# Reading a nanobody interface one mutation at a time

The target is the ESAT-6-like protein from Mycobacteriaceae.

Target sequence: MSSEGLRVTSERLTATASFADQVADELVNEYQRLADDVIELLDGRWTGAAADACRSAWEEWTEGFRLVVRGLHDEATAMEVSASKYDSADEQGASTIQGSTSTL

Starting nanobody, numbered sequentially from its first residue: QVQLQESGGGSVQAGGSLRLSCVASGSISGIYRMDWYRQAPGKQRELVAGINRYGFTNYGDFVKGRFTISRDNAKNTVYLQMDSLKPEDTAVYYCAAKEYNDEYLYEYYWGHGTQVTVSS

The two are predicted to dock like this:
């Protein structure tokens, strides 16, 4: 693949990494709105076995949600690491094409 | 943990320009985006511009191309270039940094703010 193809792939990976970070931000914002309501309900006047079960289910779901958010940020990081490998290959290819001088 | 220091605020005439700077220090490796917010007296704090760890930017609707956010990774500094300033832009401008935090999902760090005043 040409140097232009390597650069386009790198740009697409970086853009996808940015989108993953953005999705994580949006999900956390929505989660916090939901969590405020759920925690107020669970910390209020509702007690008993059904309330305890609901609290446990909420806590389990929240832990899974945290893993999803962390996963999105980790995938974004991995995509950027891959993008920088393509950038390095593109720079080496451009240098080779220019030959022994850096003026080109 | 993370300290943010704004500078570059001041007074200008309408139509003028200012450049704000925000220097980040401390444990900054986990920060994935930095933002500028503003708050005028009696109004809620609103997003002006943001830049993520990949250099992608977003702007509040009121900016209309007048402001540009950028960053210098070597200096851990984010800039806000403000052009075509209007009296409505008068506010305290705050730098903010966003970090992922397992306990709270994310954590904001805020600077102390820098005053921008635009006279007619």
């Amino acid at each position: 693949m040409s140097s232009e193809g390597l650069r386009v792939t790198s740009e697409r990976l970086t853009a996808t990494a940015s989108f993953a970070d953005q999705v994580a931000d949006e999900l956390v914002n929505e989660y916090q709105r939901l969590a405020d309501d759920v925690i107020e309900l669970l910390d209020g006047r509702w007690t008993g076995a059904a309330a305890d079960a609901c609290r446990s289910a909420w806590e389990e779901w929240t832990e899974g949600f945290r893993l999803v958010v962390r996963g999105l940020h980790d995938e974004a990081t991995a995509m950027e690491v891959s993008a920088s490998k393509y950038d390095s290959a593109d720079e080496q290819g451009a240098s080779t094409i220019q030959g022994s001088t850096s003026t080109l | 943990q993370v300290q943010l220091q704004e500078s570059g605020g001041g007074s200008v005439q309408a139509g003028g320009s200012l450049r704000l700077s925000c220097v980040a220090s401390g444990s900054i490796s986990g920060i994935y985006r930095m933002d500028w917010y503003r708050q005028a007296p009696g109004k809620q704090r609103e997003l002006v511009a943001g830049i993520n760890r990949y250099g992608f930017t977003n702007y509040g609707d009121f900016v209309k191309g007048r402001f540009t956010i950028s960053r210098d990774n070597a200096k851990n500094t984010v800039y806000l270039q403000m052009d075509s300033l209007k009296p409505e832009d008068t506010a305290v401008y705050y730098c903010a940094a966003k970090e992922y935090n397992d306990e709270y999902l994310y954590e904001y760090y805020w600077g102390h703010g820098t005053q921008v005043t635009v006279s007619s």

Every structure and every binding effect described here is computed, not measured.

## Trial 1: F56Y + K98Y

Predicted binding change for F56Y + K98Y: decrease. The incumbent stays as it is. In the incumbent, F56 in CDR2 packs against the target's T14, A15 and S18, while K98 in CDR3 forms a salt bridge with the target's D25. The model offers no reliable placement for either new tyrosine, so their contacts remain unknown. One likely factor is charge: tyrosine is neutral and cannot replace lysine's salt bridge to D25. Because the two mutations came together, the share of each is unresolved.

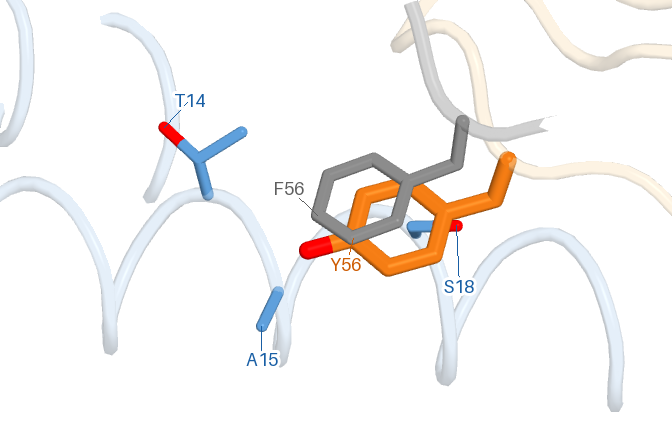
Close-up of F56Y beside the target's T14, A15 and S18, with the old side chain in gray, the new one in orange and the target's residues in blue. Only one of the repeated predictions is pictured each time, with dashes for its possible hydrogen bonds; the text follows the consensus of the predictions, so the two can differ.

## Trial 2: Y54G + L105S

Y54G + L105S is worth a look, because it is predicted to impair binding to the target. Neither mutation is kept. Y54, in CDR2, packs on the target's T14, A17, S18, A76 and E80, and its side chain hydrogen-bonds to the backbone of A76. L105, in CDR3, packs on the target's V28, Y31, F65 and R66. Where the replacements would settle is uncertain. Glycine has no side chain to pack, and serine is small and polar, so a loss of nonpolar contact probably contributes. The pair cannot be separated here.

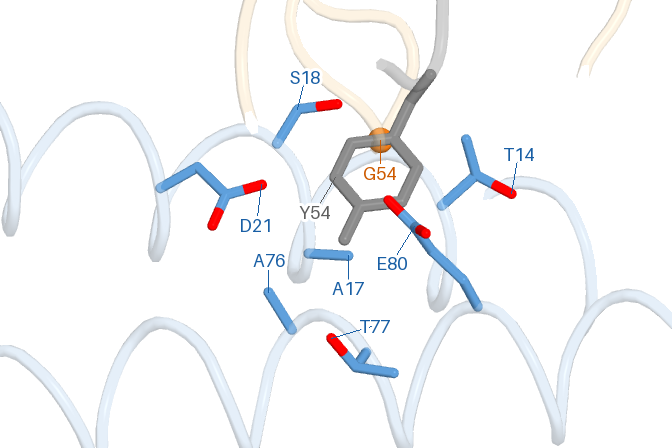
Close-up of Y54G near the target's T14, A17, S18, D21, A76, T77 and E80.

## Trial 3: Y32S

For the Y32S variant, the modelled strength of binding shrinks. The incumbent keeps Y32. This CDR1 residue hydrogen-bonds to the target's D25 and packs on D25 and H73. The pose of S32 is too uncertain to read. Serine can still form hydrogen bonds, but it is much smaller than tyrosine, so lost packing is the likelier reason. This mutation came alone, so the predicted loss belongs to it.

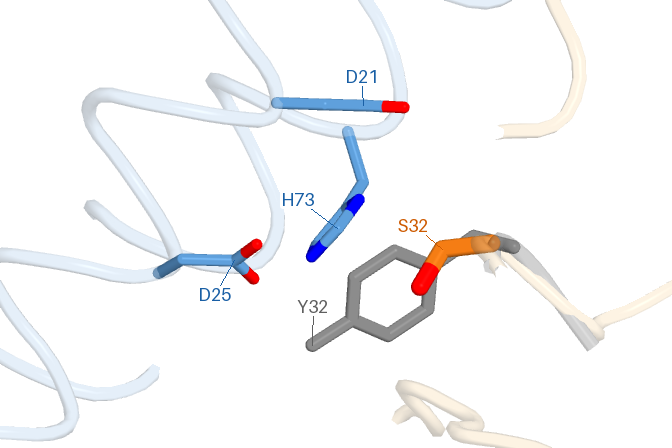
Close-up of Y32S near the target's D21, D25 and H73.

## Trial 4: Y54L + Y104F

Predicted binding change for Y54L + Y104F: decrease. The incumbent goes on unchanged. Y54 is the CDR2 tyrosine that packs across the target's T14, A17, S18, A76 and E80, with a side-chain hydrogen bond to the backbone of A76. Y104, in CDR3, makes no lasting contact with the target. Neither new side chain has a dependable pose. Leucine is nonpolar but lacks an aromatic ring, which may be what position 54 misses, though Y104F could also play a part.

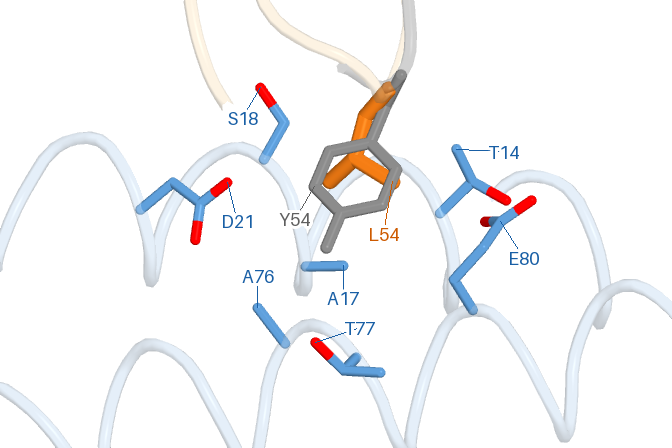
Close-up of Y54L, laid onto the earlier design's pose, with the target's T14, A17, S18, D21, A76, T77 and E80.

## Trial 5: Y54W

Y54W is worth a look, because it is predicted to impair binding to the target. The incumbent retains Y54, with its packing on the target's T14, A17, S18, A76 and E80 and its hydrogen bond to the backbone of A76. The model cannot place W54 with confidence. Tryptophan is aromatic, so a ring alone is evidently not enough for the model. Its larger size may be the difficulty, since the space that suits tyrosine need not suit a bigger side chain. Here the mutation stands alone, and so does its predicted cost.

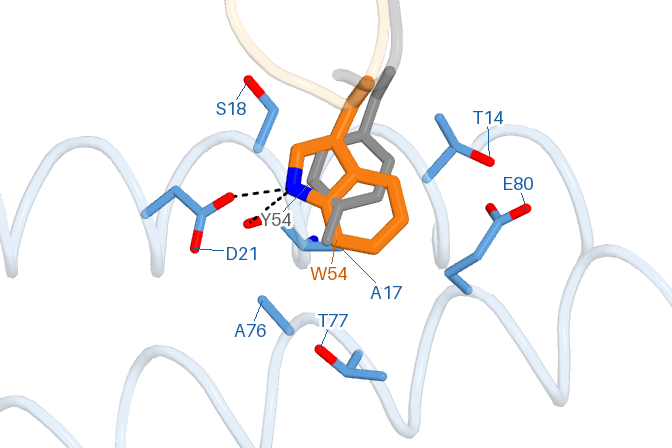
Close-up of Y54W near the target's T14, A17, S18, D21, A76, T77 and E80.

## Trial 6: Y32D + Y104M

For the Y32D + Y104M variant, the predicted strength of binding shrinks. Both mutations are dropped. Y32, in CDR1, hydrogen-bonds to the target's D25 and packs on D25 and H73, whereas Y104 in CDR3 has no steady partner on the target. The poses of D32 and M104 are unclear. Aspartate would bring a negative charge close to D25, which is also negative, so repulsion is a reasonable inference. The contribution of Y104M is unknown.

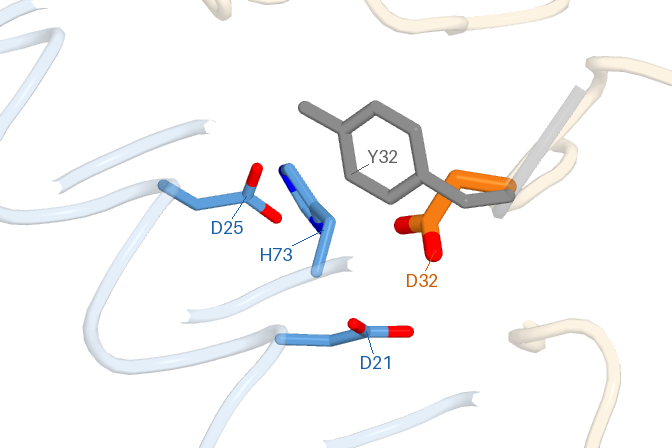
Close-up of Y32D, laid onto the earlier design's pose, with the target's D21, D25 and H73.

## Trial 7: Y54I + D102F

Predicted binding change for Y54I + D102F: decrease. The incumbent keeps both original residues. Y54 supplies the CDR2 packing on the target's T14, A17, S18, A76 and E80, plus the hydrogen bond to the backbone of A76. D102, in CDR3, uses its own backbone to hydrogen-bond to R66 and its side chain to form a salt bridge with R70. Neither replacement is placed reliably. Isoleucine, like leucine, has no aromatic ring, which may count against it at position 54. Phenylalanine cannot keep the salt bridge, but this trial does not show what that costs.

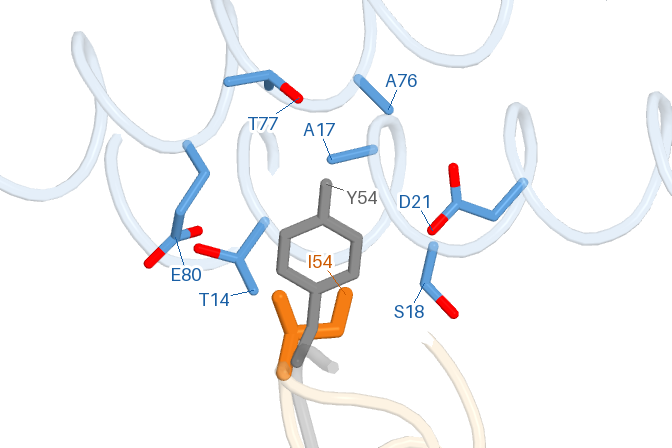
Close-up of Y54I, laid onto the earlier design's pose, with the target's T14, A17, S18, D21, A76, T77 and E80.

## Trial 8: Y106F

Y106F is worth a look, because it is predicted to impair binding to the target. Y106 remains in the incumbent. It lies in CDR3 and packs on the target's V28. The new pose is uncertain. Phenylalanine keeps the aromatic ring and loses only the hydroxyl, yet the incumbent's model shows no hydrogen bond from Y106 to the target. The known contacts therefore leave the result unexplained.

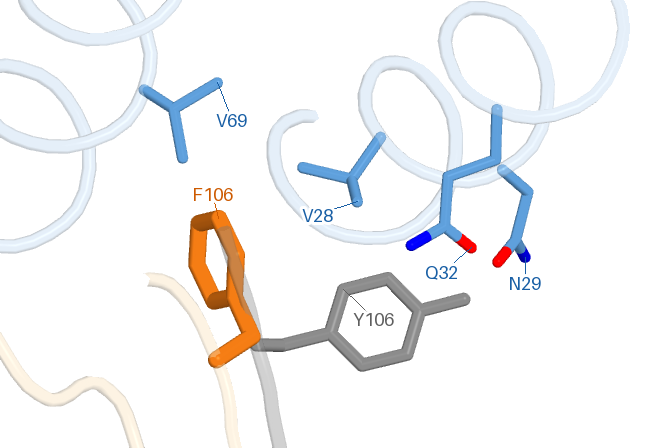
Close-up of Y106F, laid onto the earlier design's pose, with the target's V28, N29, Q32 and V69.

## Trial 9: E103D

For the E103D variant, the computed strength of binding shrinks. The incumbent still has E103, a CDR3 residue in only light contact with the target's R66. No firm position emerges for D103. Both side chains are negatively charged, but aspartate is shorter, so it may be less able to approach the positive R66. With so slight a contact to begin with, that explanation is tentative.

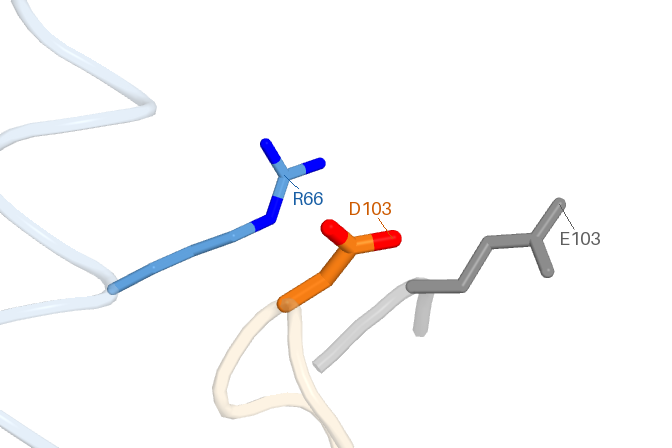
Close-up of E103D, laid onto the earlier design's pose, with the target's R66.

## Trial 10: Y32W + Y54R

Predicted binding change for Y32W + Y54R: decrease. The incumbent is still the starting design. Y32 hydrogen-bonds to the target's D25 and packs on D25 and H73. Y54 packs on T14, A17, S18, A76 and E80 and hydrogen-bonds to the backbone of A76. Both replacements lack a trustworthy pose. Arginine trades an aromatic ring for a flexible, charged chain, which may pack less well at position 54. Y32W is not tested apart from it, so neither mutation can be blamed alone.

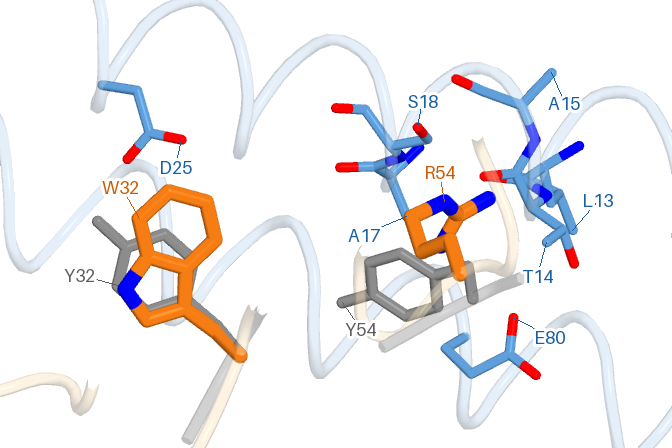
Close-up of Y54R and Y32W, laid onto the earlier design's pose, with the target's L13, T14, A15, A17, S18, D25 and E80.

## Trial 11: Y32L

Y32L is worth a look, because it is predicted to improve binding to the target. L32 enters the incumbent. The old tyrosine hydrogen-bonds to the target's D25 and packs on D25 and H73. The new leucine packs on H73 alone. Elsewhere, the backbone hydrogen bond from D102 to the target's R66 also disappears. The model thus shows fewer contacts beside stronger predicted binding, and the contacts do not explain the gain. Since Y32L came alone, the improvement is its own.

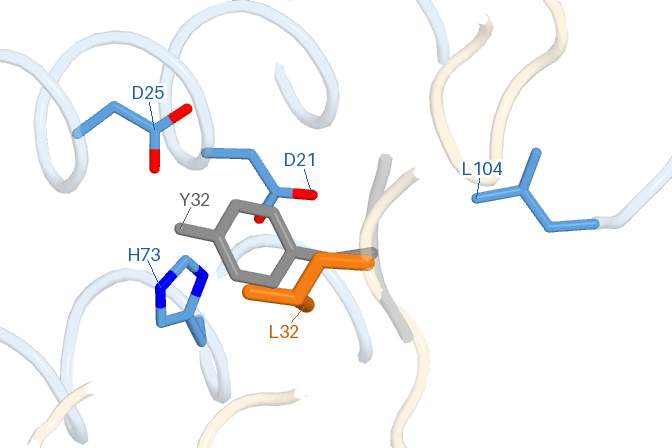
Close-up of Y32L near the target's D21, D25, H73 and L104.

## Trial 12: R53N + D102Y

For the R53N + D102Y variant, the predicted strength of binding shrinks greatly. The incumbent, now with L32, is kept. R53, in CDR2, forms a salt bridge with the target's D21, and its side chain hydrogen-bonds to the backbone of H73 and to T77. D102 forms a salt bridge with R70. The model places neither N53 nor Y102 securely. Asparagine is neutral and shorter than arginine, so the loss of the charge pairing with D21 is a plausible contributor. How much D102Y adds cannot be told.

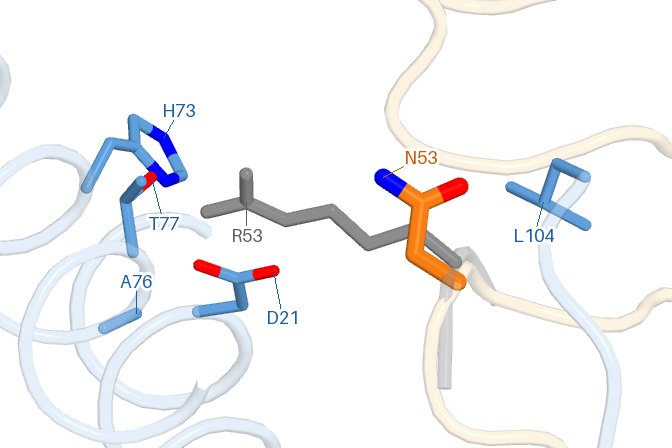
Close-up of R53N, laid onto the earlier design's pose, with the target's D21, H73, A76, T77 and L104.

## Trial 13: L105V

Predicted binding change for L105V: decrease. L105 holds its place in the incumbent, where it packs on the target's V28, Y31, F65, R66 and V69. The location of V105 is not settled. Valine is as nonpolar as this setting would seem to ask, but it is smaller than leucine. Less filling of the space between these target residues is therefore the probable reason, and no second mutation confuses the reading.

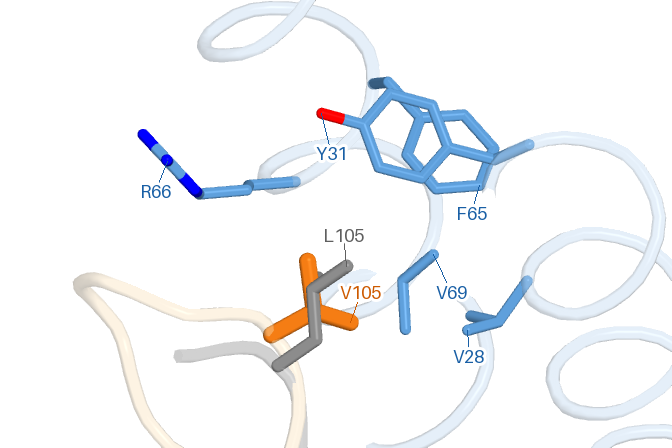
Close-up of L105V near the target's V28, Y31, F65, R66 and V69.

## Trial 14: G55E + Y100R

G55E + Y100R is worth a look, because it is expected to impair binding to the target severely. Both mutations are set aside. G55, in CDR2, has no stable contact with the target. Y100, in CDR3, packs on the target's V69, R70 and H73. The poses of E55 and R100 are both in doubt. Arginine would put a positive charge near the target's R70, also positive, and repulsion between them may contribute. G55E adds a charge of its own, so the large predicted loss remains a joint one.

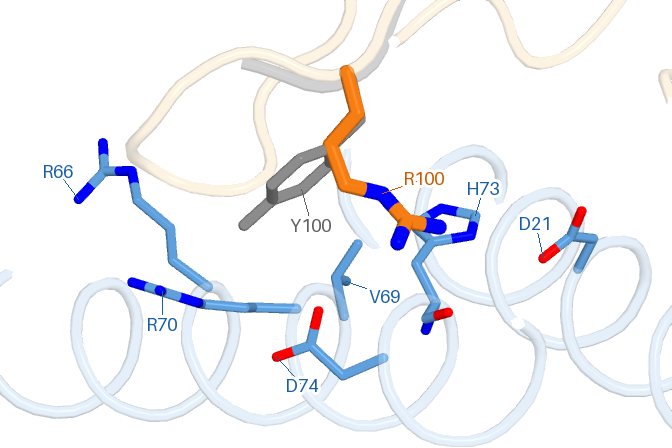
Close-up of Y100R, laid onto the earlier design's pose, with the target's D21, R66, V69, R70, H73 and D74.

## Trial 15: L105F

For the L105F variant, the modelled strength of binding grows. F105 joins L32 in the incumbent. Leucine and phenylalanine pack on the same target residues: V28, Y31, F65, R66 and V69. Phenylalanine is larger and aromatic, so it probably covers this largely nonpolar patch more fully. Other contacts shift too. Y54 now packs on and hydrogen-bonds to the target's D21, and Y106 packs on D25, while E103 loses a backbone hydrogen bond to R66. The mutation is a single one, so these changes accompany it alone.

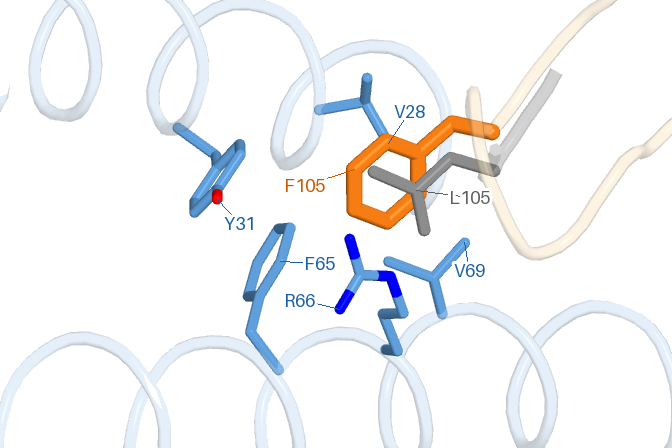
Close-up of L105F near the target's V28, Y31, F65, R66 and V69.

## Trial 16: Y54F + F56M

Predicted binding change for Y54F + F56M: increase. Both mutations enter the incumbent. Y54 had packed on the target's T14, A17, S18, D21 and E80 and hydrogen-bonded to D21. F54 gives up that hydrogen bond and the contact with T14, but packs on A17, S18, D21, A76 and E80. F56 had packed on T14, A15 and S18, and M56 only grazes them. Phenylalanine keeps a ring of nearly the same size as tyrosine's, which may be why most of the packing survives. Which mutation brings the gain is not resolved.

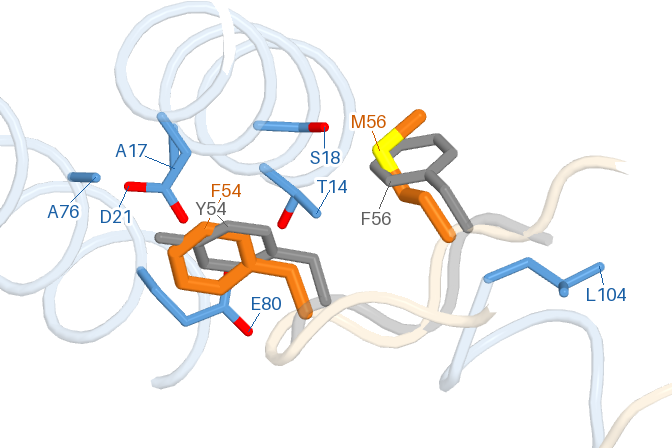
Close-up of Y54F and F56M near the target's T14, A17, S18, D21, A76, E80 and L104.

## Trial 17: L32Y + Y100F

L32Y + Y100F is worth a look, because it is predicted to impair binding to the target. The incumbent keeps L32 and Y100. Y32 regains the hydrogen bond to the target's D25 and packs on D25 and H73, where L32 packed only on H73. F100 packs on H73 but loses Y100's contacts with V69 and R70. Y106 meanwhile loses its packing on D25 and its hydrogen bonds to that residue's side chain and backbone. Those losses may outweigh what Y32 recovers, though the two mutations cannot be weighed separately.

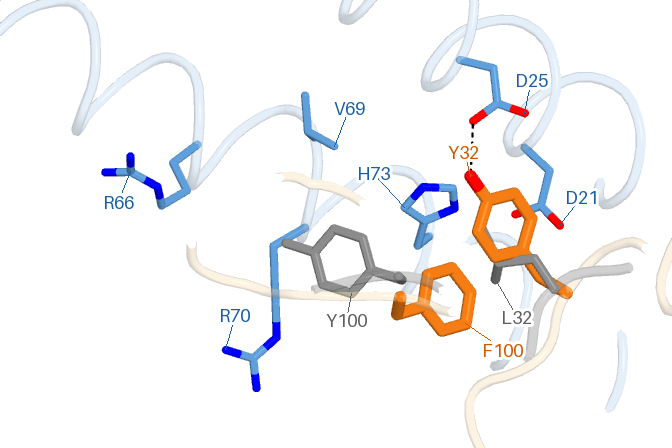
Close-up of L32Y and Y100F near the target's D21, D25, R66, V69, R70 and H73.

## Trial 18: D102W + Y104T

For the D102W + Y104T variant, the predicted strength of binding grows. Both mutations are carried forward. D102 had a backbone hydrogen bond to the target's R66 and a salt bridge with R70. W102 keeps the backbone bond, gives up the salt bridge, and packs on R66, L67 and R70. Y104 had no steady contact, and T104 touches R66 only lightly. Tryptophan's large aromatic surface may make up for the lost charge pairing. Most of the new contact is at position 102, but no trial tests D102W alone.

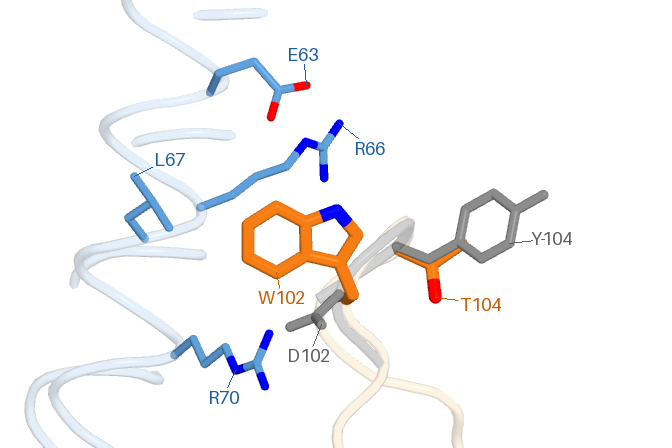
Close-up of D102W and Y104T near the target's E63, R66, L67 and R70.

## The final design

The last incumbent is the best design overall, and its predicted binding is far stronger than the starting nanobody's. It combines Y32L, Y54F, F56M, D102W, Y104T and L105F.

Final nanobody sequence: QVQLQESGGGSVQAGGSLRLSCVASGSISGILRMDWYRQAPGKQRELVAGINRFGMTNYGDFVKGRFTISRDNAKNTVYLQMDSLKPEDTAVYYCAAKEYNWETFYEYYWGHGTQVTVSS

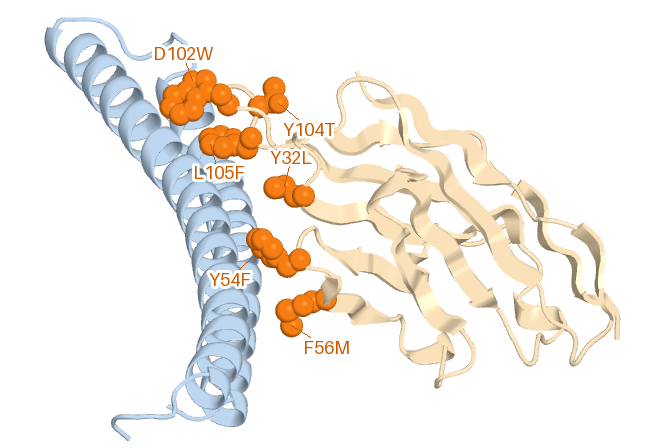
The whole final complex, with the target in pale blue, the binder in pale orange and the side chains that differ from the start as orange spheres.

## What this target wants from a binder

The predictions favor a binder that lays nonpolar and aromatic side chains against the target's helices and places a few charges opposite their partners.

Position 105 gives the clearest lesson. It faces the target's V28, Y31, F65, R66 and V69, and it favors a large nonpolar side chain. Phenylalanine improves on leucine and valine falls short, each tested alone. Serine also does worse, though alongside Y54G.

Position 54 favors an aromatic ring of about tyrosine's size. Tryptophan does worse by itself. Glycine, leucine, isoleucine and arginine do worse in company, and phenylalanine does better together with F56M. Position 56 is less certain: tyrosine appears in a losing pair and methionine in a winning one.

At position 32, beside the target's D25 and H73, leucine is favored over tyrosine, and serine is not. Aspartate is best avoided near D25, although it was tried only with Y104M. Position 102 accepts tryptophan, which packs on R66, L67 and R70. Phenylalanine and tyrosine there belong to losing pairs, so a ring of any kind is not a safe rule.

The charged contacts deserve care. In the final model, R53 pairs with the target's D21 and K98 with D25. Mutations that remove either charge appear only in losing pairs, so keeping both is prudent rather than proven. N52, which hydrogen-bonds to S18, was never varied. At position 100, tyrosine is the safer choice, and arginine near the target's R70 looks risky.

Finally, Y106 and E103 are best left alone, since even the close substitutes phenylalanine and aspartate are predicted to weaken binding. In the final model, Y106 hydrogen-bonds to D25 and H73, which phenylalanine's side chain could not do. Position 104 has little contact with the target, and its changes always came with others, so its preference remains open.